Binding a helical face of an ABM domain-containing protein

How does a small protein hold on to a surface where oily side chains lie among charged ones? Covering nonpolar groups releases water favorably, while covering a charge costs it some of its hydration. That was the problem posed by a largely helical site on an ABM domain-containing protein from Phyllobacteriaceae. All the structures and binding effects here were computed from modeled interfaces, and none was measured.

The target sequence was: MDQLNQKLGNDSVFRVDKFVVPAEAREEILRKVRATHELLRLQQGFVQDFLLEQFSGPGEFNLVTIVEWENQAAVDNVVPIVKAAHDQAGFNPQETITRLGVRADIANYQRLPEM

The starting design, a 94-residue minibinder, was: SNMTPRERLKERARIFKKFLERGEDVSEEIIRELLELMKAAINVVKEDEELADLGARVLAAGYKYVMQANAGEKIKEDLIEEFIEILDEVIAAN

Modelled complex:
């Protein structure tokens, strides 16, 4: 009887980045986000991504990116690779966010079990 | 495949270097080869401690190339020169 409640081994981790991006920063932020997502799409364990821009509603975040990874190990493996690529390119994400007046809310999420 | 990560990176570096040396405009074929080169570099960063920094330099150059290509711009000559230097280091490694 427990089969209906059993998680089917879905270990997906969703990295969700929410940004408040000033209008004058939009093009630079999108270029960097798109280039980083090209790198993410090459990683083993990448499932899918979404690059979403607000078009309506009163929410404060105008840019949201979502990346689904197969499991936590995939996330752990990708972090140093992205950091190494950014470091060698002279790109510091925290410096960029601060310089351009961007606010960020970043967290990992997991799928809620079905009930 | 029987190829090691560094052997695959060298193979892709030779191929992509030829595209850069031709000086051609960005094309679907060039982007496909760039993405294969970057995939090989990712595996080197993960699995090859001796070449990990060089692999990261390939990824950084690829990142800059993608940014310029996505902007619809002609790839800047200084990036092409930098990329070729990095690829030459890859080919010469060992």
């Amino acid at each position: 009887m427990d089969q209906l409640n059993q998680k089917l081994g879905n270990d997906s981790v969703f990295r969700v980045d929410k940004f408040v991006v000033p209008a004058e920063a939009r093009e630079e932020i999108l270029r960097k986000v798109r280039a980083t997502h090209e790198l993410l799409r090459l990683q083993q364990g990448f499932v899918q991504d979404f690059l979403l821009e607000q078009f309506s509603g009163p929410g404060e975040f105008n840019l949201v990116t979502i990346v689904e990874w197969e499991n936590q190990a995939a996330v752990d493996n990708v972090v140093p690779i992205v950091k190494a690529a950014h470091d060698q390119a002279g790109f510091n994400p925290q410096e960029t966010i601060t310089r351009l007046g961007v606010r960020a809310d970043i967290a990992n999420y997991q799928r809620l079990p079905e009930m | 495949s029987n190829m090691t990560p560094r052997e695959r990176l060298k193979e892709r570096a030779r191929i992509f270097k030829k595209f850069l040396e031709r000086g051609e405009d960005v094309s679907e074929e060039i982007i496909r080869e760039l993405l294969e080169l970057m995939k090989a570099a990712i595996n080197v960063v993960k699995e090859d401690e001796e070449l990990a920094d060089l692999g990261a330099r390939v990824l950084a150059a690829g990142y800059k190339y993608v940014m310029q290509a996505n902007a619809g711009e002609k790839i800047k000559e200084d990036l092409i020169e930098e990329f070729i230097e990095i690829l030459d280091e890859v080919i010469a490694a060992n």

The binder faced the site with its second and third helices. Each design was made from, and compared with, the best one so far, which I will call the template.

We began on binder helix 3 with Y63→S, and the prediction was that it weakened binding greatly. The tyrosine had rested against target A35, T36 and H86, and with serine the binder could not be placed reliably. Presumably so short a side chain could not fill the space left by the ring.

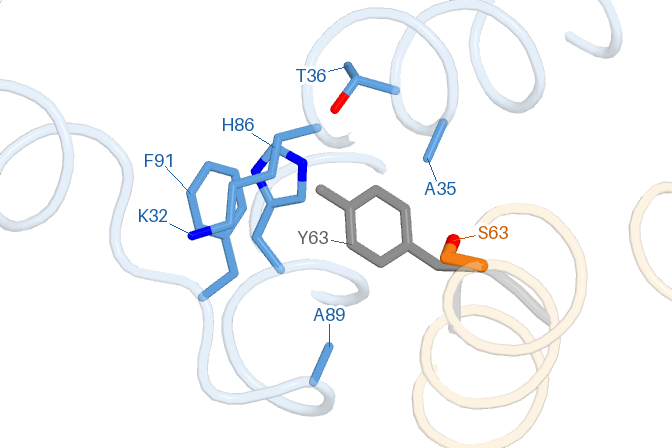
Binder Y63→S is overlaid on the template's pose near target A35, T36 and H86, with the old side chain gray, the new one orange and target residues blue. Throughout, dashed lines are the polar contacts of just the one model drawn; the discussion ignores those that don't recur across predictions.

Modeled next was K39→L on helix 2, and it appeared to impair binding severely. The lysine had lain against target L42, which might seem a natural partner for leucine, yet no convincing bound arrangement emerged. That contact alone did not explain the loss.

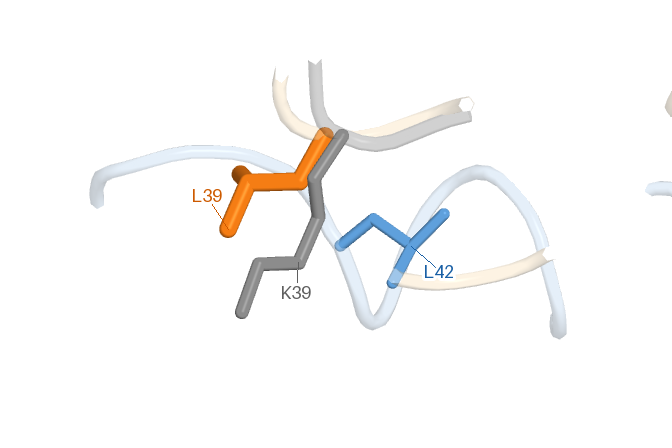
Binder K39→L is shown beside target L42.

Predicted affinity after L35→R, also on helix 2, was much improved. The leucine had touched target L42; arginine kept that contact and added a salt bridge to target E38. Its hydrocarbon stem and polar tip probably suited this boundary between oily and acidic surface. This design became the template.

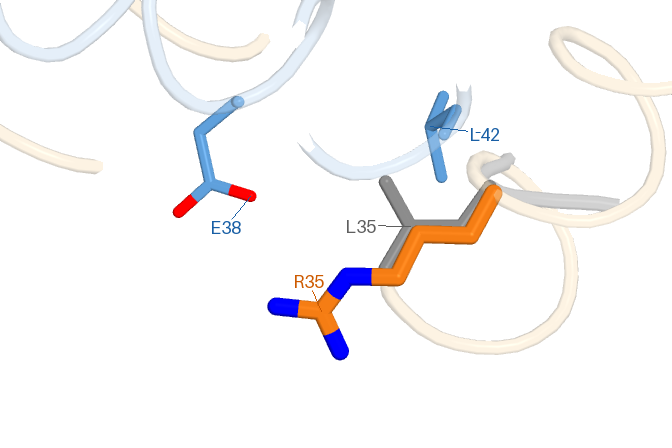
Binder L35→R is shown with target E38 and L42.

For I42→Q, the expectation was far weaker binding. The isoleucine, on helix 2, had nestled among target L39, L42 and I81, and with glutamine the binder's position became uncertain. I infer that this hydrophobic patch offered an amide too little in exchange for its water.

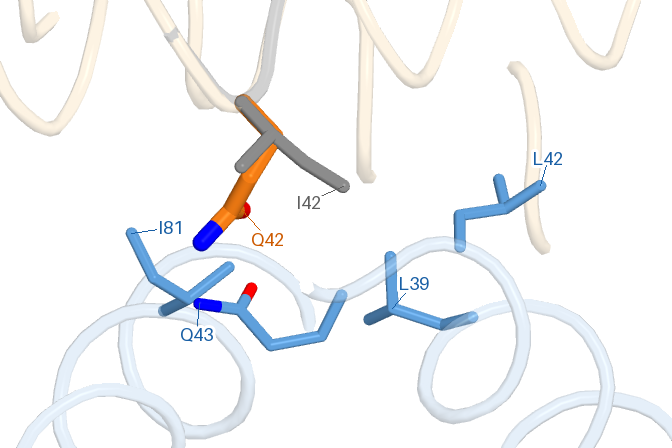
Binder I42→Q is superimposed on the template's pose among target L39, L42, Q43 and I81.

At the same position, I42→N was modeled, and it seemed to damage binding badly. No dependable complex replaced the one in which isoleucine met target L39, L42 and I81. Asparagine is closer to isoleucine in length, but it likely brought the same polar mismatch as glutamine.

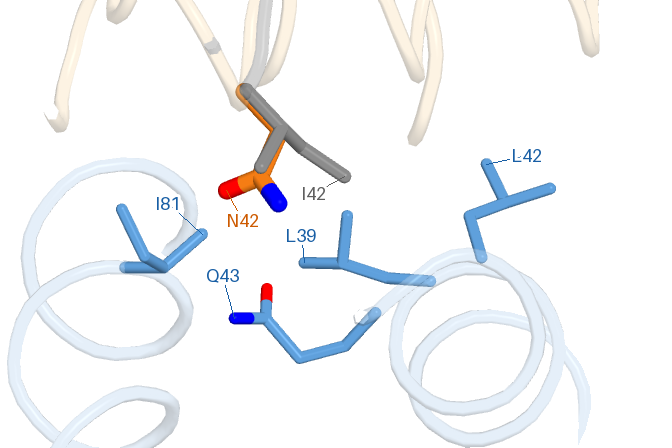
Binder I42→N is laid over the template's pose beside target L39, L42, Q43 and I81.

Computed affinity after M67→E, on helix 3, rose sharply. Methionine had leaned on target K32 and A35. Glutamate lay against target R31 and A35 and formed salt bridges with R31 and K32, while binder E73, in a loop, also paired with R31. Matching this basic patch apparently outweighed the loss of binder V66's contact with target A35. The edit joined R35 in the template.

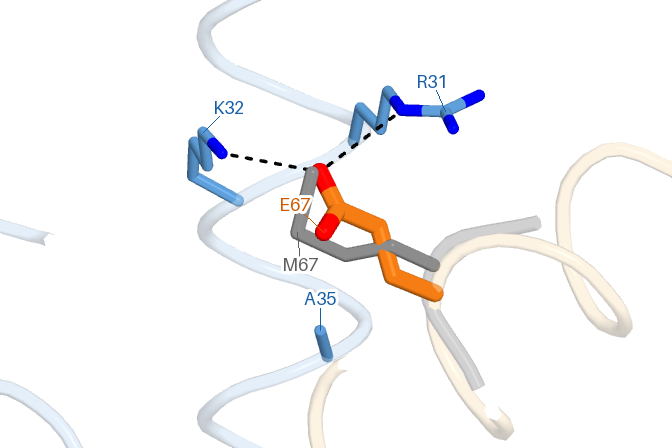
Binder M67→E is shown with target R31, K32 and A35.

Taken together, A56→V and E67→W were predicted to weaken binding. Valine, on helix 3, kept alanine's contact with target A84 and reached Q88. Tryptophan lay along target R31 and K32, with a backbone hydrogen bond to R31, but glutamate's salt bridges were gone. Other contacts shifted too, with binder I42 leaving target I81, so neither edit could take the blame alone.

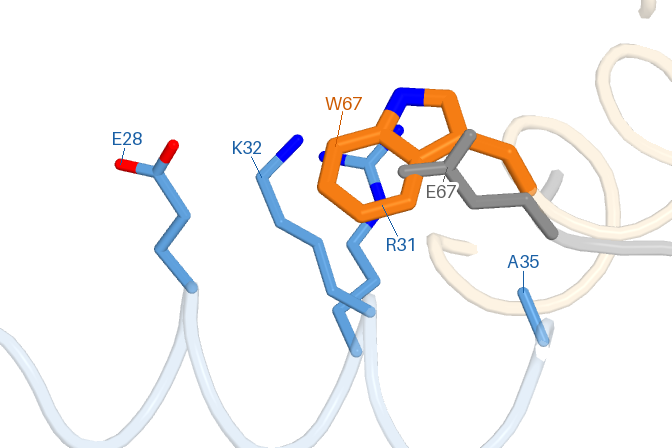
The binder's E67→W edit is shown near target E28, R31, K32 and A35.

The next model carried R35→V, which appeared to impair binding heavily. Valine still touched target L42, but the salt bridge to target E38 disappeared. As with the original leucine, nonpolar contact alone seemed to satisfy only part of this spot.

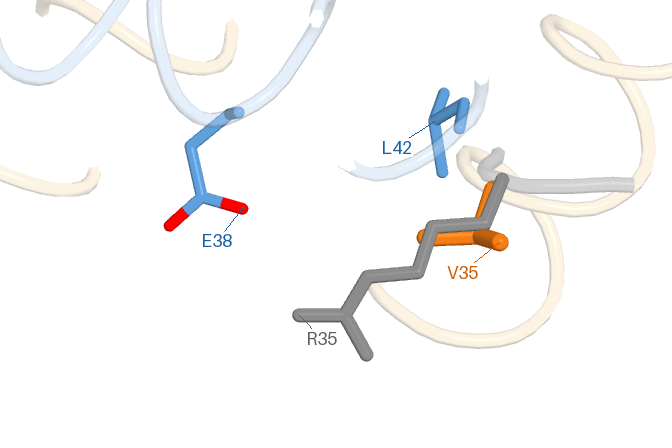
Binder R35→V is shown beside target E38 and L42.

After E67→D, predicted affinity was much reduced. Aspartate retained the salt bridges to target R31 and K32 but lost glutamate's snug fit against R31 and A35, and binder E73 no longer paired with R31. New contacts from binder Y63 and V66 did not compensate. With the charge unchanged, the extra reach of glutamate probably mattered.

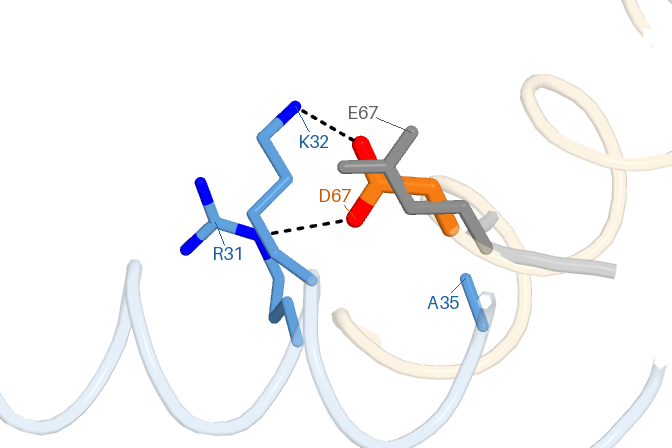
Binder E67→D is shown with target R31, K32 and A35.

The forecast for I42→H with E67→W was a large loss of binding. The template's contacts, from binder I42 to the patch around target L39 and from binder E67 to target R31 and K32, gave way to an uncertain placement. Both hydrophobic fit and charge pairing may have suffered, in proportions I could not separate.

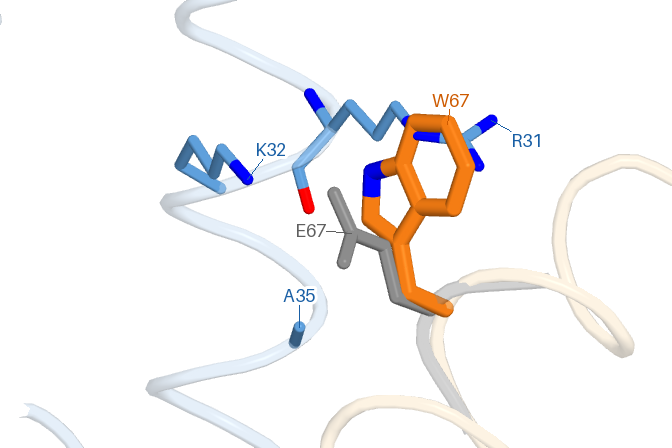
The binder's E67→W edit is overlaid on the template's pose near target R31, K32 and A35.

When I42→Y and L59→M were modeled together, they appeared to impair binding greatly. Binder I42 had met target L39, L42, Q43 and I81, while binder L59, on helix 3, only grazed target L39, I81 and A85. The variant had no trustworthy docking arrangement. Tyrosine may have crowded the patch, though methionine could also have contributed.

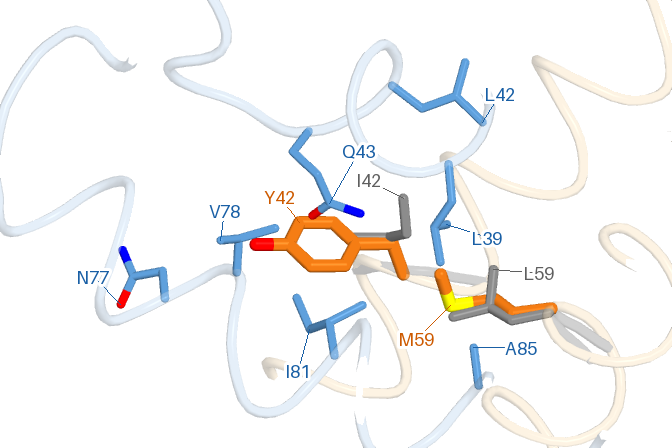
Binder I42→Y and L59→M are superimposed on the template's pose near target L39, L42, Q43, I81 and A85.

Expected affinity after K64→T with E67→A fell steeply. On helix 3, threonine gave up lysine's contact with target A89, and alanine merely brushed target A35. The salt bridges from binder positions 67 and 73 vanished. Their loss was a plausible cause, although the threonine was never tested alone.

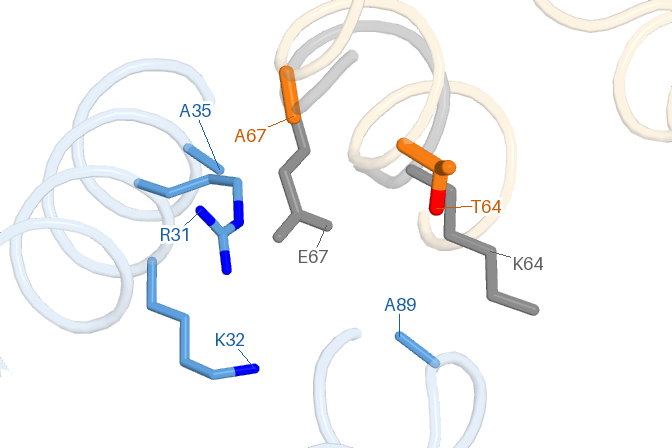
Binder K64→T and E67→A are shown with target R31, K32, A35 and A89.

The calculation suggested that A60→M weakened binding drastically. This helix 3 alanine had sat against target Q88 and A89, and with methionine no clear binding position was found. The helices probably approached too closely there to admit a long side chain.

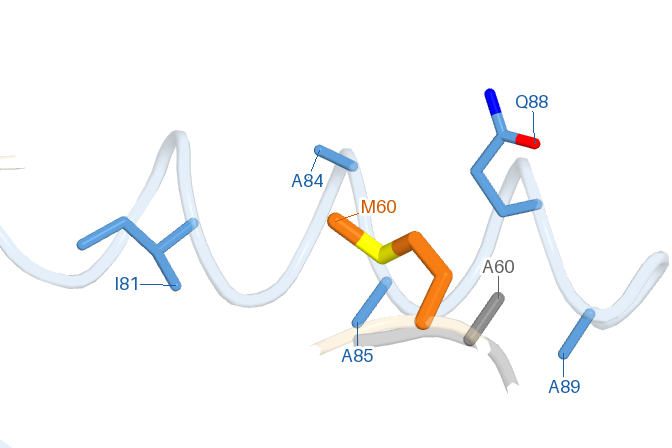
Binder A60→M is shown near target A84, A85, Q88 and A89.

Next came Y63→F with V66→F, and in the model they appeared to enhance binding. Binder F63 kept tyrosine's contacts with target A35, T36 and H86 and added A89 and F91. A turn along helix 3, F66 met target A35 as well as valine's partner, E38, and elsewhere binder D53 gained a hydrogen bond to target Q88. Broader nonpolar coverage may explain the gain, but the credit belonged to the pair, and both entered the template.

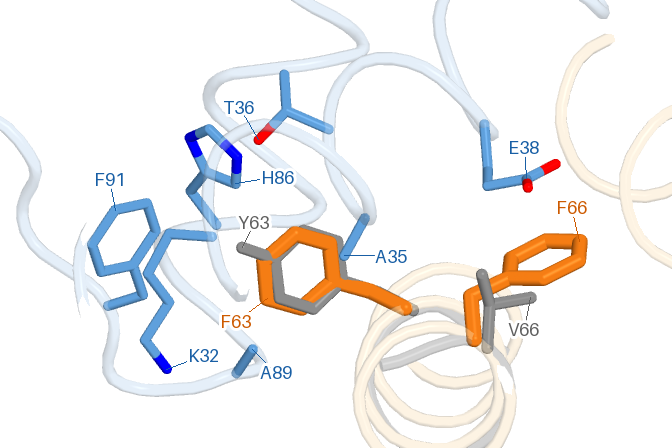
Binder Y63→F and V66→F are shown with target A35, T36, E38, H86, A89 and F91.

Modeled affinity after L59→F was greatly reduced. Leucine had touched target A85, and phenylalanine reached L39 and I81 as well. However, binder I42 lost target L39 and Q43, and binder K46 lost target I81. Despite fresh contacts elsewhere, the ring seemed to have won its place by displacing helix 2.

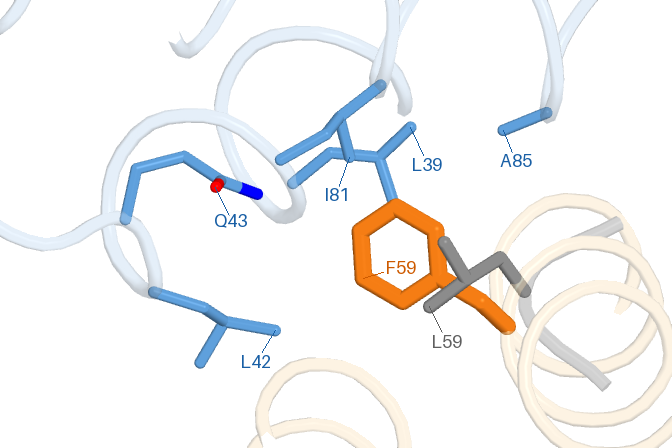
Binder L59→F is shown among target L39, L42, Q43, I81 and A85.

On its own, E67→W was predicted to weaken binding substantially. Tryptophan lay against target R31 and K32, as glutamate had, but could not form salt bridges, and binder D53 lost its hydrogen bond to target Q88. A broad ring was apparently a poor substitute for negative charge.

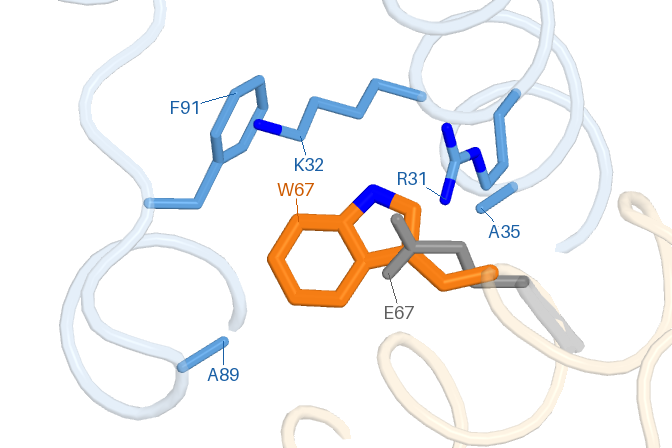
Binder E67→W is shown near target R31, K32 and A35.

Modeling R57→Y, on helix 3, appeared to leave binding essentially unaffected. Tyrosine took over arginine's contact with target Q88, while binder D53's hydrogen bond to that glutamine lapsed. Neither the arginine's charge nor that bond seemed essential, and the template kept R57.

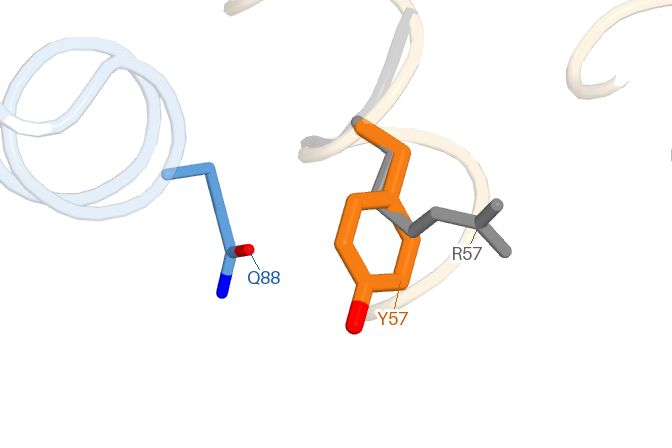
Binder R57→Y is shown beside target Q88.

Predicted affinity after D53→Q was about the same. On helix 3, glutamine hydrogen-bonded to target Q88 as aspartate had, suggesting that a neutral polar group served equally well. The template kept D53.

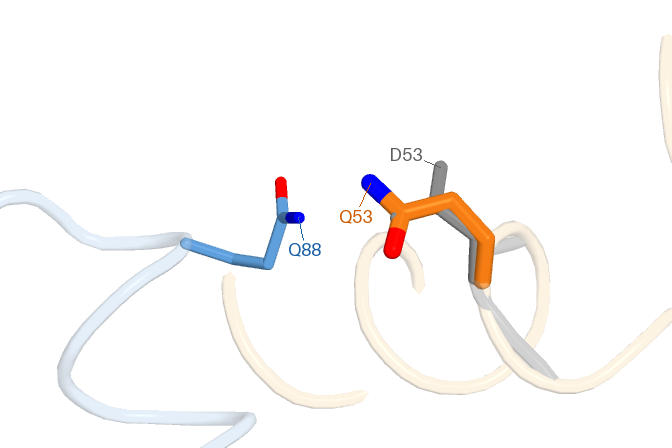
Binder D53→Q is shown with target Q88.

For R35→Y, the prediction was that binding hardly changed. Tyrosine preserved the contact with target L42 and replaced the salt bridge to target E38 with a hydrogen bond, while binder D53 let go of target Q88. Set beside leucine and valine, this suggested that E38 needed a polar partner, though not necessarily a charged one. Arginine stayed.

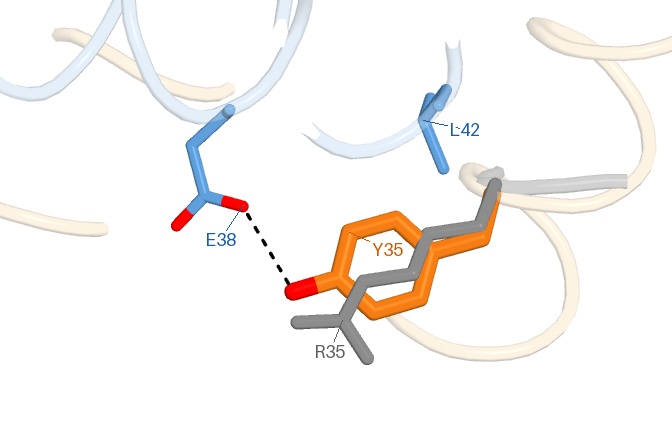
Binder R35→Y is shown with target E38 and L42.

The best design of the series therefore carried L35→R, Y63→F, V66→F and M67→E. It was predicted to bind far better than the start, with a confidently modeled interface.

Its sequence was: SNMTPRERLKERARIFKKFLERGEDVSEEIIRELRELMKAAINVVKEDEELADLGARVLAAGFKYFEQANAGEKIKEDLIEEFIEILDEVIAAN

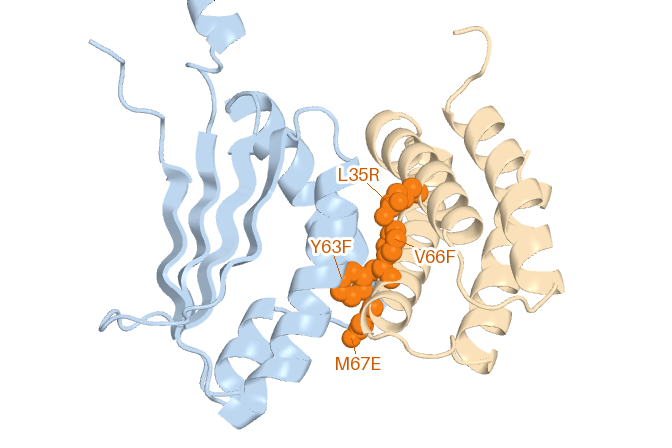
The whole final complex is shown with the target pale blue, the binder pale orange and the side chains that differ from the start as orange spheres.

So what did this target want? The predictions favored a closely fitted hydrophobic center. That meant isoleucine at binder position 42 against target L39 and L42, a modest leucine at binder 59, and a small alanine at binder 60 facing target Q88 and A89. They favored an aromatic ring at binder 63, between target A35 and H86, and did best with phenylalanines at 63 and 66 together.

Around that center, they favored a long side chain with a polar tip at binder 35, arginine or tyrosine, able to reach both target L42 and E38. At binder 67 they favored glutamate facing target R31 and K32, supported by binder E73. Binder K39 was worth keeping for reasons that remained unclear, whereas binder positions 53 and 57 tolerated the alternatives tried. The things to avoid in the binder were amides at 42, extra bulk at 59 or 60, loss of the ring at 63, purely nonpolar residues at 35, and a shorter or uncharged side chain at 67.